# Side-chain replacements in an antibody against the spindle-E Tudor domain

The target is the Tudor domain of the probable ATP-dependent RNA helicase spindle-E from Aedes aegypti.

Target sequence: QFAVGQMVAAPLEEGSDRYARAVLKNYKNIRSTGDVMWTVFFLDYGHSSVLGQSAFRKLDGPLAYM

Starting antibody Fv: VH: QVQLVQSGAEVKKPGASVKVSCKAFGYTFTDNAIHWVRQAPGQGLEWVGWINPDSGDTNYAQKFQGRVTMTRDTSISTAYMELSRLRSDDTAVYYCARNRRGTAYFDIWGQGTMVTVSS VL: DIQMTQSPSSVSASVGDRVTIACRASESDPLYSNWYQQRPGKAPQLLIYALSRLYSGVPSRFSGSGSGTDFTLTINSLQPEDFATYYCQQLGEDPATFGGGTKLEIK

Backbone model:
């Protein structure tokens, strides 16, 4: 699945179709939704967020080489 | 349009039970958690518990254990909160709120249901 | 359980002022911290999530910041419609908890 330290493509804002590369820092299992919520760090922007892993995509193409 | 619509105000006597409904519109009901939060007159927000509408799992704040039951009917996209053995200090507005899958916040709230418990 | 201590309990300010509201968590992951606005007679509405992220449609005069267990909501250039009560919240672990609220009165 996903692992700490892995780089992924993640949406910059909730509901956005703008994706940026981010490093997965840690996670929590959320009982209420059954989701796994990740702390992500957006390398190119210098800030963090928390996102459910269903929002991630594997890095490919242009994002992998930024 | 995404919204949560709650049942109307209730007046109850001490010792009775109340069941508040929360109907979801405009989103996939089973993909998102429903939390219940109450607010006594002039007071702050107090979390009551949550239900996962897909699994039916629940978790309740300790002070409500044994008096609250949260259920849902997925065929009509509706969550319920039932509070029994009512006391005057249960007088409050009861809100349902959506915690969307993949987030850690309440983005949509119902309009609130006033429950008044008086003798 | 994580306690959320919010201060001040009330504040009076003028239109155009900058207002800062503080919240301290007894323990938490700060990225699970949110701010809500509640206007009189209405349900709360989300302003800030994940400590500092502005929710969609919220005016840019609202901002969140913090580190560790201390975090703040700042309203720059206060407007008449900002008369409301503000709550911090953590949703990182059960039970979810709210600060006691800050009532903002506009003169």
């Amino acid at each position: 699945q996903f692992a700490v330290g892995q780089m992924v493509a993640a949406p910059l804002e909730e509901g956005s179709d703008r994706y940026a590369r981010a490093v997965l820092k840690n996670y929590k299992n959320i009982r209420s939704t059954g989701d796994v919520m990740w702390t992500v760090f957006f390398l190119d922007y210098g800030h963090s967020s928390v996102l459910g892993q269903s929002a991630f995509r594997k890095l490919d193409g242009p994002l992998a080489y930024m | 349009q995404v919204q949560l619509v709650q049942s109307g105000a209730e007046v109850k006597k001490p010792g009775a039970s109340v069941k508040v409904s929360c109907k979801a519109f405009g989103y996939t009901f089973t993909d998102n958690a429903i939390h219940w939060v109450r607010q006594a007159p002039g007071q702050g927000l107090e979390w009551v518990g949550w239900i996962n509408p897909d699994s039916g799992d629940t978790n309740y704040a300790q002070k409500f254990q044994g008096r609250v039951t949260m259920t849902r009917d997925t065929s009509i996209s509706t969550a319920y909160m039932e509070l029994s053995r009512l006391r005057s200090d249960d007088t409050a507005v009861y809100y349902c709120a959506r915690n969307r899958r993949g987030t850690a916040y309440f983005d949509i709230w119902g309009q609130g249901t006033m429950v008044t418990v008086s003798s | 359980d994580i306690q959320m201590t919010q201060s001040p309990s009330s504040v009076s300010a003028s239109v155009g002022d900058r207002v800062t509201i503080a919240c301290r968590a007894s323990e938490s992951d700060p990225l699970y911290s949110n701010w809500y606005q509640q206007r009189p007679g209405k349900a709360p509405q989300l302003l800030i999530y994940a400590l500092s992220r502005l929710y969609s449609g919220v005016p840019s005069r609202f901002s969140g910041s913090g580190s560790g267990t201390d975090f703040t909501l700042t309203i720059n250039s206060l407007q008449p419609e900002d008369f409301a009560t503000y709550y911090c919240q953590q949703l990182g672990e059960d039970p979810a908890t709210f600060g006691g609220g800050t009532k903002l009165e506009i003169k």

Every structure and effect described here is a prediction, and none rests on a binding measurement.

## H:A33L and L:L31S

Together, H:A33L and L:L31S decrease predicted affinity, so the starting design remains the parent sequence. (H: and L: mark the antibody's heavy and light chains, unprefixed residues are the target's, and each chain is numbered sequentially.)

The antibody shifts on the target, and H:L33 meets T33 where the alanine met S32. L:S31 lies against K28, leaving the leucine's contacts with T39, S48 and V50. Neither replacement can be blamed alone.

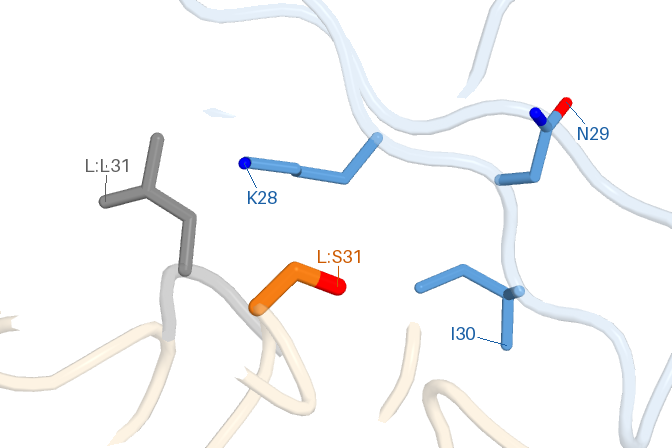
L:L31S near K28, N29 and I30, with the old binder overlaid on the new pose, the old side chain gray, the new one orange and target residues blue. Here and below, any dashes link polar atoms that lie close in one sampled model; the text follows the consensus of the predictions, so the two can differ.

## H:N99Q

Predicted affinity increases with H:N99Q, and this variant becomes the parent sequence. In CDR-H3, the asparagine only grazes S32 and T33 on a target loop. Glutamine hydrogen-bonds to S32 and rests against T33, probably because its extra methylene brings the amide within reach.

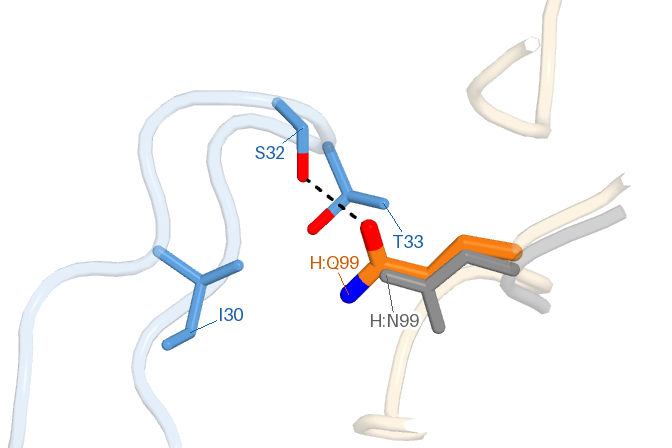
H:N99Q beside I30, S32 and T33.

## L:L31G

L:L31G increases predicted affinity slightly and is carried forward. The CDR-L1 leucine covers the strand residues T39, S48 and V50, whereas glycine merely brushes V50. Elsewhere, hydrogen bonds to G52 and E14 disappear, but H:A104 reaches M37 and L:R53 bonds to the S48 backbone. Removing the side chain may let neighboring loops settle differently.

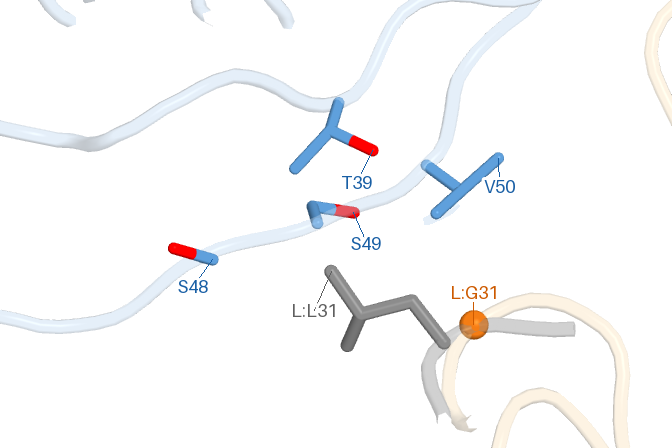
L:L31G facing T39, S48, S49 and V50.

## H:H35L and L:G31I

Combining H:H35L with L:G31I decreases predicted affinity sharply, and both are discarded. In the parent sequence, H:H35 lightly touches S32 and L:G31 lightly touches V50. The variant cannot be placed reliably on the target, so contacts cannot explain the loss.

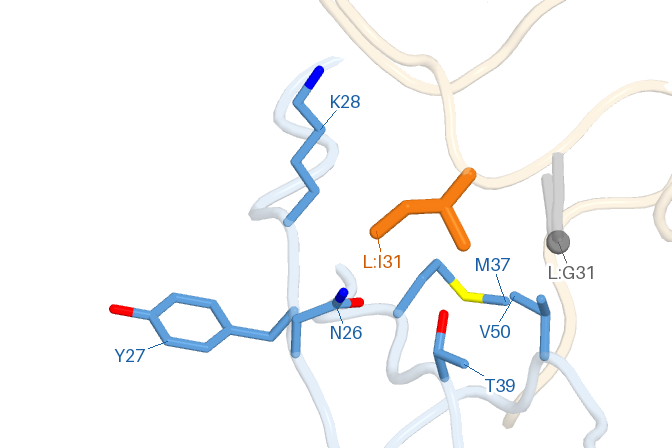
L:G31I near K28, M37, T39 and V50, with the old binder overlaid on the new pose.

## H:T103I

H:T103I leaves predicted affinity about the same and is not adopted. Both β-branched side chains lie against E14, suggesting that the threonine hydroxyl is dispensable. Losses elsewhere, including the hydrogen bond from H:Y105 to E14, carry no evident net cost.

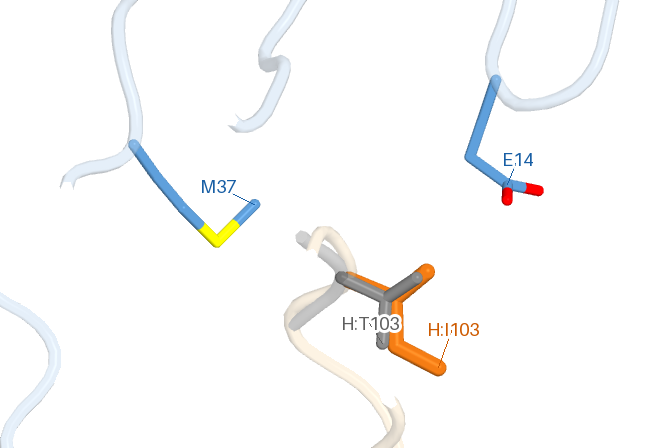
H:T103I beside E14 and M37.

## H:Q99H and L:P30G

With H:Q99H and L:P30G, predicted affinity hardly moves, and the parent sequence stands. Histidine preserves glutamine's bond to S32 and contact with T33. Glycine forms a backbone hydrogen bond to T39 where proline has no lasting contact, but heavy-chain packing against S32, D35 and M37 is reduced. Gains and losses may cancel.

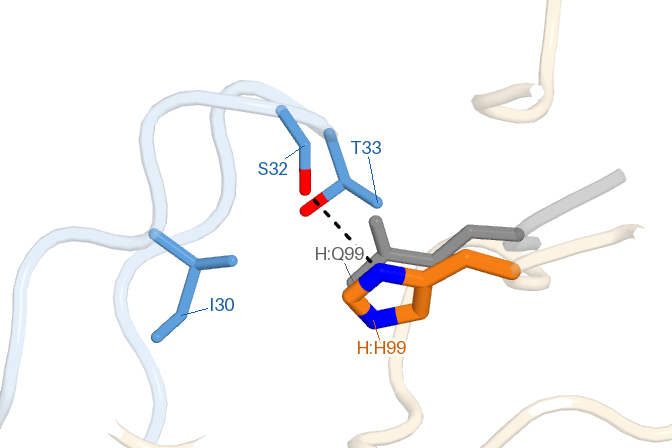
H:Q99H beside I30, S32 and T33.

## H:R100K

H:R100K has little effect on predicted affinity, so arginine stays. Lysine keeps the positive charge but loses the salt bridge to E14 and only skims T33. New salt bridges from L:R53 to E13 and from L:D94 to R31 may compensate.

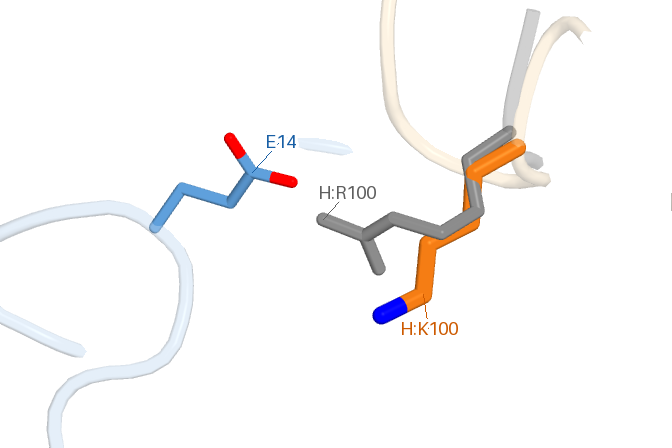
H:R100K shown with E14.

## H:G102L

Predicted affinity is essentially unchanged by H:G102L, which is not retained. The backbone hydrogen bond to D35 survives, and leucine adds packing against D35 and M37. H:R101 gains a salt bridge to D35 as H:R100 loses its own to E14. The site appears to accept bulk without rewarding it.

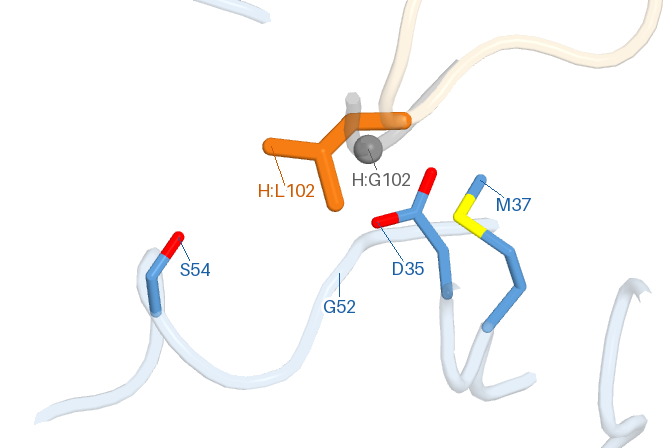
H:G102L among D35, M37, G52 and S54.

## L:Y32L

L:Y32L decreases predicted affinity and is rejected. Tyrosine spans K28, M37 and V50 on the target's strands, while leucine no longer reaches V50. A broad ring probably covers this largely nonpolar patch better, and new salt bridges to K28 and R31 do not make up the difference.

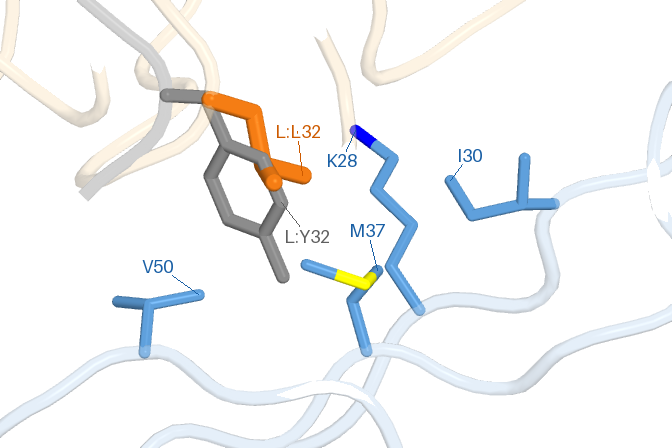
L:Y32L against K28, I30, M37 and V50.

## L:P30F and L:Y32F

The pair L:P30F and L:Y32F increases predicted affinity, giving a new parent sequence. Unlike proline, L:F30 engages the target, leaning on N26 and hydrogen-bonding through its backbone to T39. L:F32 keeps the tyrosine's partners and adds I30, while L:A50 settles against S49 and V50. This variant alone cannot divide the credit between the replacements.

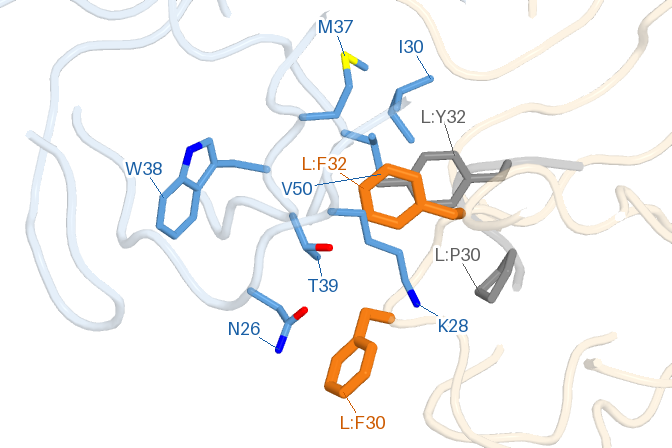
L:P30F and L:Y32F with N26, K28, I30, M37, T39 and V50.

## L:G31L

Restoring leucine through L:G31L decreases predicted affinity, so glycine remains. Where glycine scarcely meets V50, leucine again covers T39, S48 and V50. However, L:F30 loses its bond to T39 and L:F32 loses I30. The added packing seems to come at its neighbors' expense.

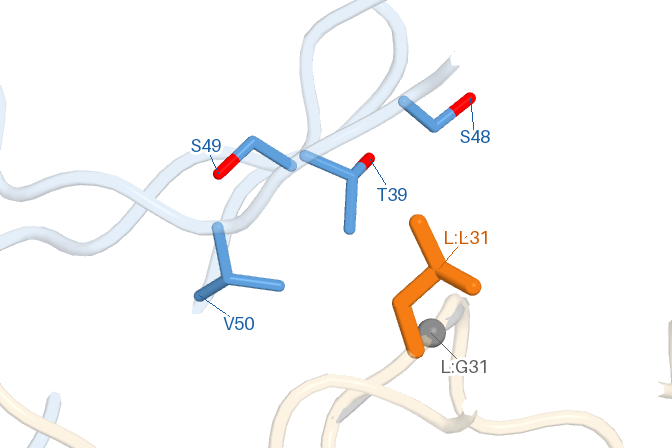
L:G31L facing T39, S48, S49 and V50.

## L:F30P

Predicted affinity decreases on the reversion L:F30P, and phenylalanine is kept. Proline, which has no backbone NH to donate, gives up both the T39 bond and the N26 contact. L:F32 also leaves I30. Phenylalanine at L:30 thus contributes in its own right, perhaps partly by positioning the loop.

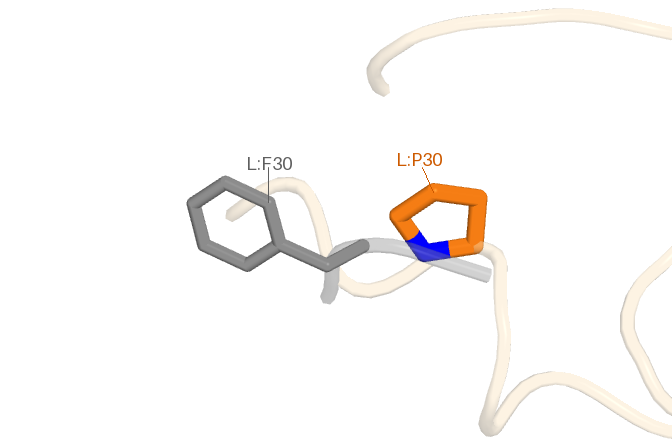
L:F30P with the old binder overlaid on the new pose and no target residue near enough to draw.

## H:Q99L

H:Q99L makes no appreciable difference to predicted affinity, and glutamine stays. Leucine trades the S32 bond and T33 contact for nonpolar packing against I30, while H:H35 now hydrogen-bonds to S32. The serine's partner apparently need not come from H:99.

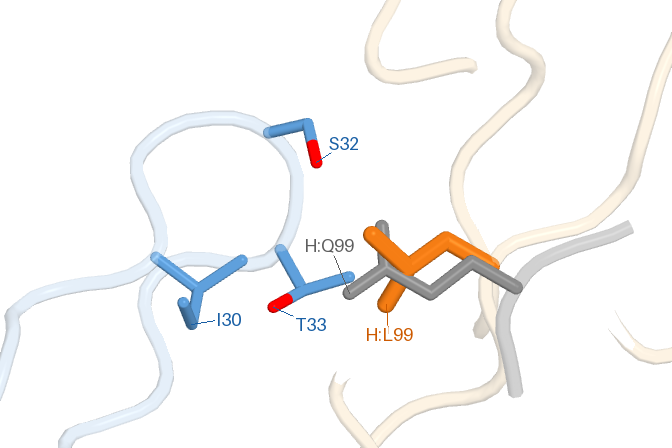
H:Q99L beside I30, S32 and T33.

## L:F32L

With L:F32L, predicted affinity decreases, and the variant is set aside. Leucine holds M37 and V50 but loses K28 and I30, and the bond from L:F30 to T39 also goes. Hydrophobicity alone seems insufficient without the breadth of a ring.

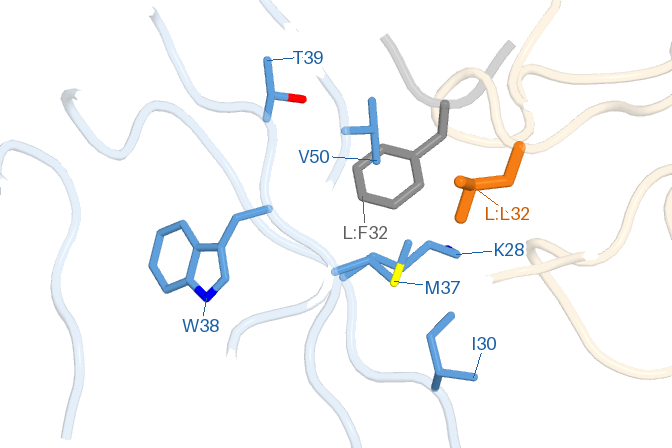
L:F32L against K28, I30, M37 and V50.

## H:Y105N

H:Y105N decreases predicted affinity, leaving the parent sequence in place. Tyrosine hydrogen-bonds to E14, whereas the shorter asparagine finds no steady partner. Because H:T103I loses that bond without penalty, the missing ring or the reduced light-chain packing against I30 and S49 may also matter.

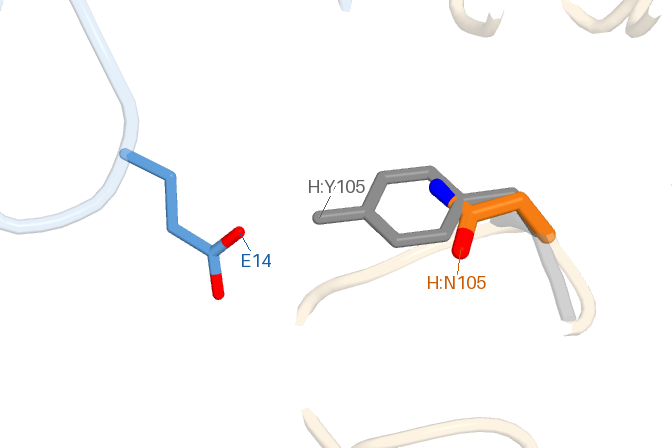
H:Y105N shown with E14.

## L:G31L and L:E93D

Predicted affinity decreases when L:G31L accompanies L:E93D, and neither is kept. Aspartate preserves the CDR-L3 glutamate's salt bridge to K28. Leucine gains T39 and S48, but L:F30 loses N26 and its T39 bond, and L:F32 loses I30. The resemblance to L:G31L alone suggests that leucine accounts for much of the loss.

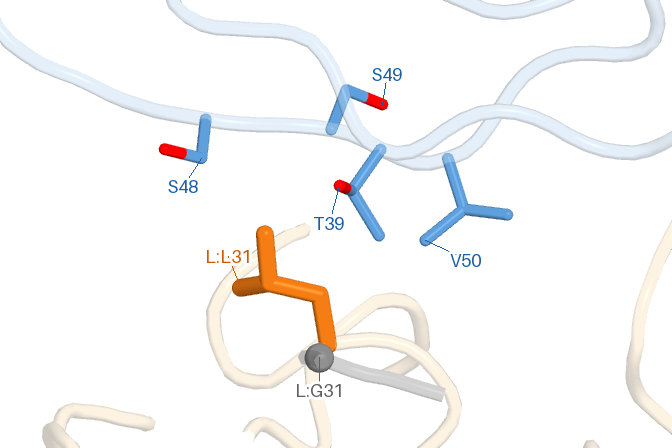
L:G31L near T39, S48, S49 and V50.

## L:F32Y

L:F32Y brings a large decrease in predicted affinity, so phenylalanine stays. Tyrosine retains K28, M37 and V50 and even bonds to the M37 backbone, but it loses I30, and L:R53 loses its bond to H47. Placing a hydroxyl on this nonpolar patch may cost more than the new bond repays, although the contacts do not fully explain so large an effect.

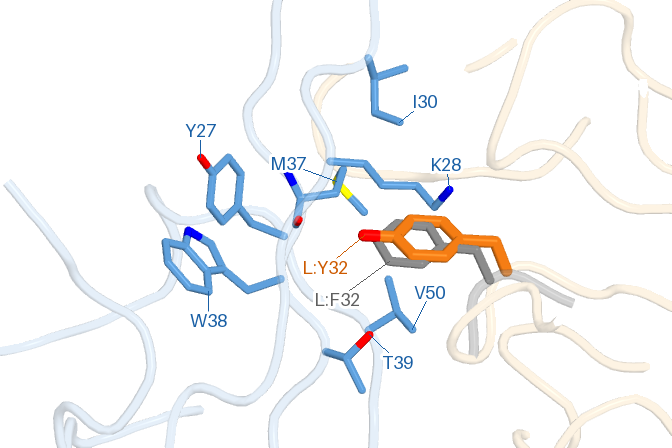
L:F32Y against K28, I30, M37 and V50.

## H:Q99L and L:G31L

H:Q99L with L:G31L leaves predicted affinity roughly level, and the parent sequence is retained. H:L99 again exchanges S32 and T33 for I30, with H:H35 bonding to S32. L:L31 covers T39, S48 and V50 while its flanking phenylalanines lose contacts. A new salt bridge from L:D29 to K28 may offset this; the cost of L:L31 appears to depend on context.

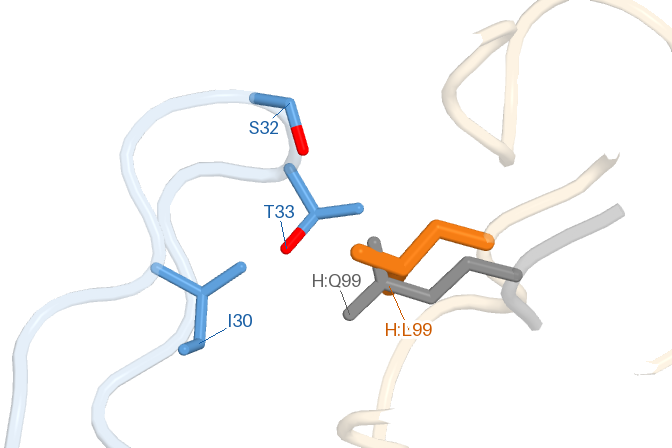
H:Q99L near I30, S32 and T33.

## H:R101T

Predicted affinity holds steady with H:R101T, which is not carried forward. Arginine makes only glancing contact with T33 and D35, while threonine sits against D35 and L:Y49 gains a bond to the E14 backbone. A positive charge seems unnecessary here.

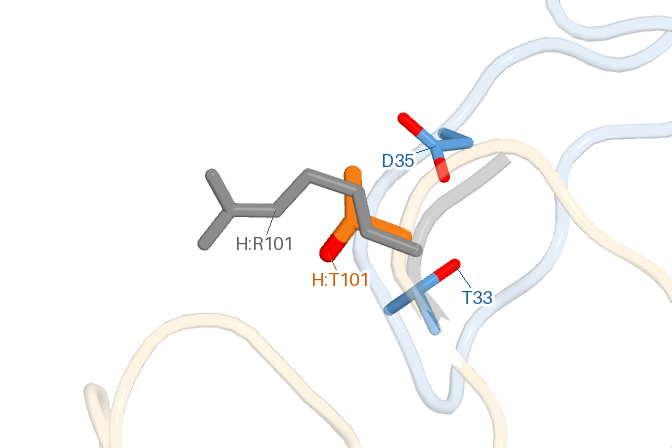
H:R101T beside T33 and D35.

## H:N99Q, L:P30F, L:L31G and L:Y32F together

The best design carries these four replacements. Its predicted affinity is greatly increased over the start, and its interface is modelled with moderate confidence.

Final sequence: VH: QVQLVQSGAEVKKPGASVKVSCKAFGYTFTDNAIHWVRQAPGQGLEWVGWINPDSGDTNYAQKFQGRVTMTRDTSISTAYMELSRLRSDDTAVYYCARQRRGTAYFDIWGQGTMVTVSS VL: DIQMTQSPSSVSASVGDRVTIACRASESDFGFSNWYQQRPGKAPQLLIYALSRLYSGVPSRFSGSGSGTDFTLTINSLQPEDFATYYCQQLGEDPATFGGGTKLEIK

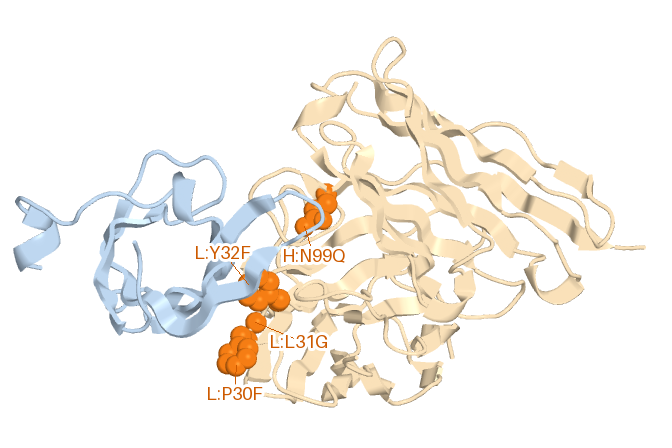
The whole final complex, with the target pale blue, the binder pale orange and side chains that differ from the start as orange spheres.

## What the target wants from a binder

Against the target's strands, the predictions favor phenylalanines at L:30 and L:32 with glycine between them. The first meets N26 and bonds through its backbone to T39, and the second covers K28, I30, M37 and V50.

At the S32 loop, they favor glutamine over asparagine at H:99, with leucine tolerated, as is histidine alongside L:P30G. Near E14, they favor keeping tyrosine at H:105. H:W50 against R31 and S32, L:R53 bonded to L12 and H47, and an acidic L:93 paired with K28 also support the modelled interface, though their necessity is untested. H:100 through H:103 each tolerate the one replacement tried.

The predictions argue against proline at L:30, leucine or especially tyrosine at L:32, asparagine at H:105 and, in most settings, a bulky side chain at L:31.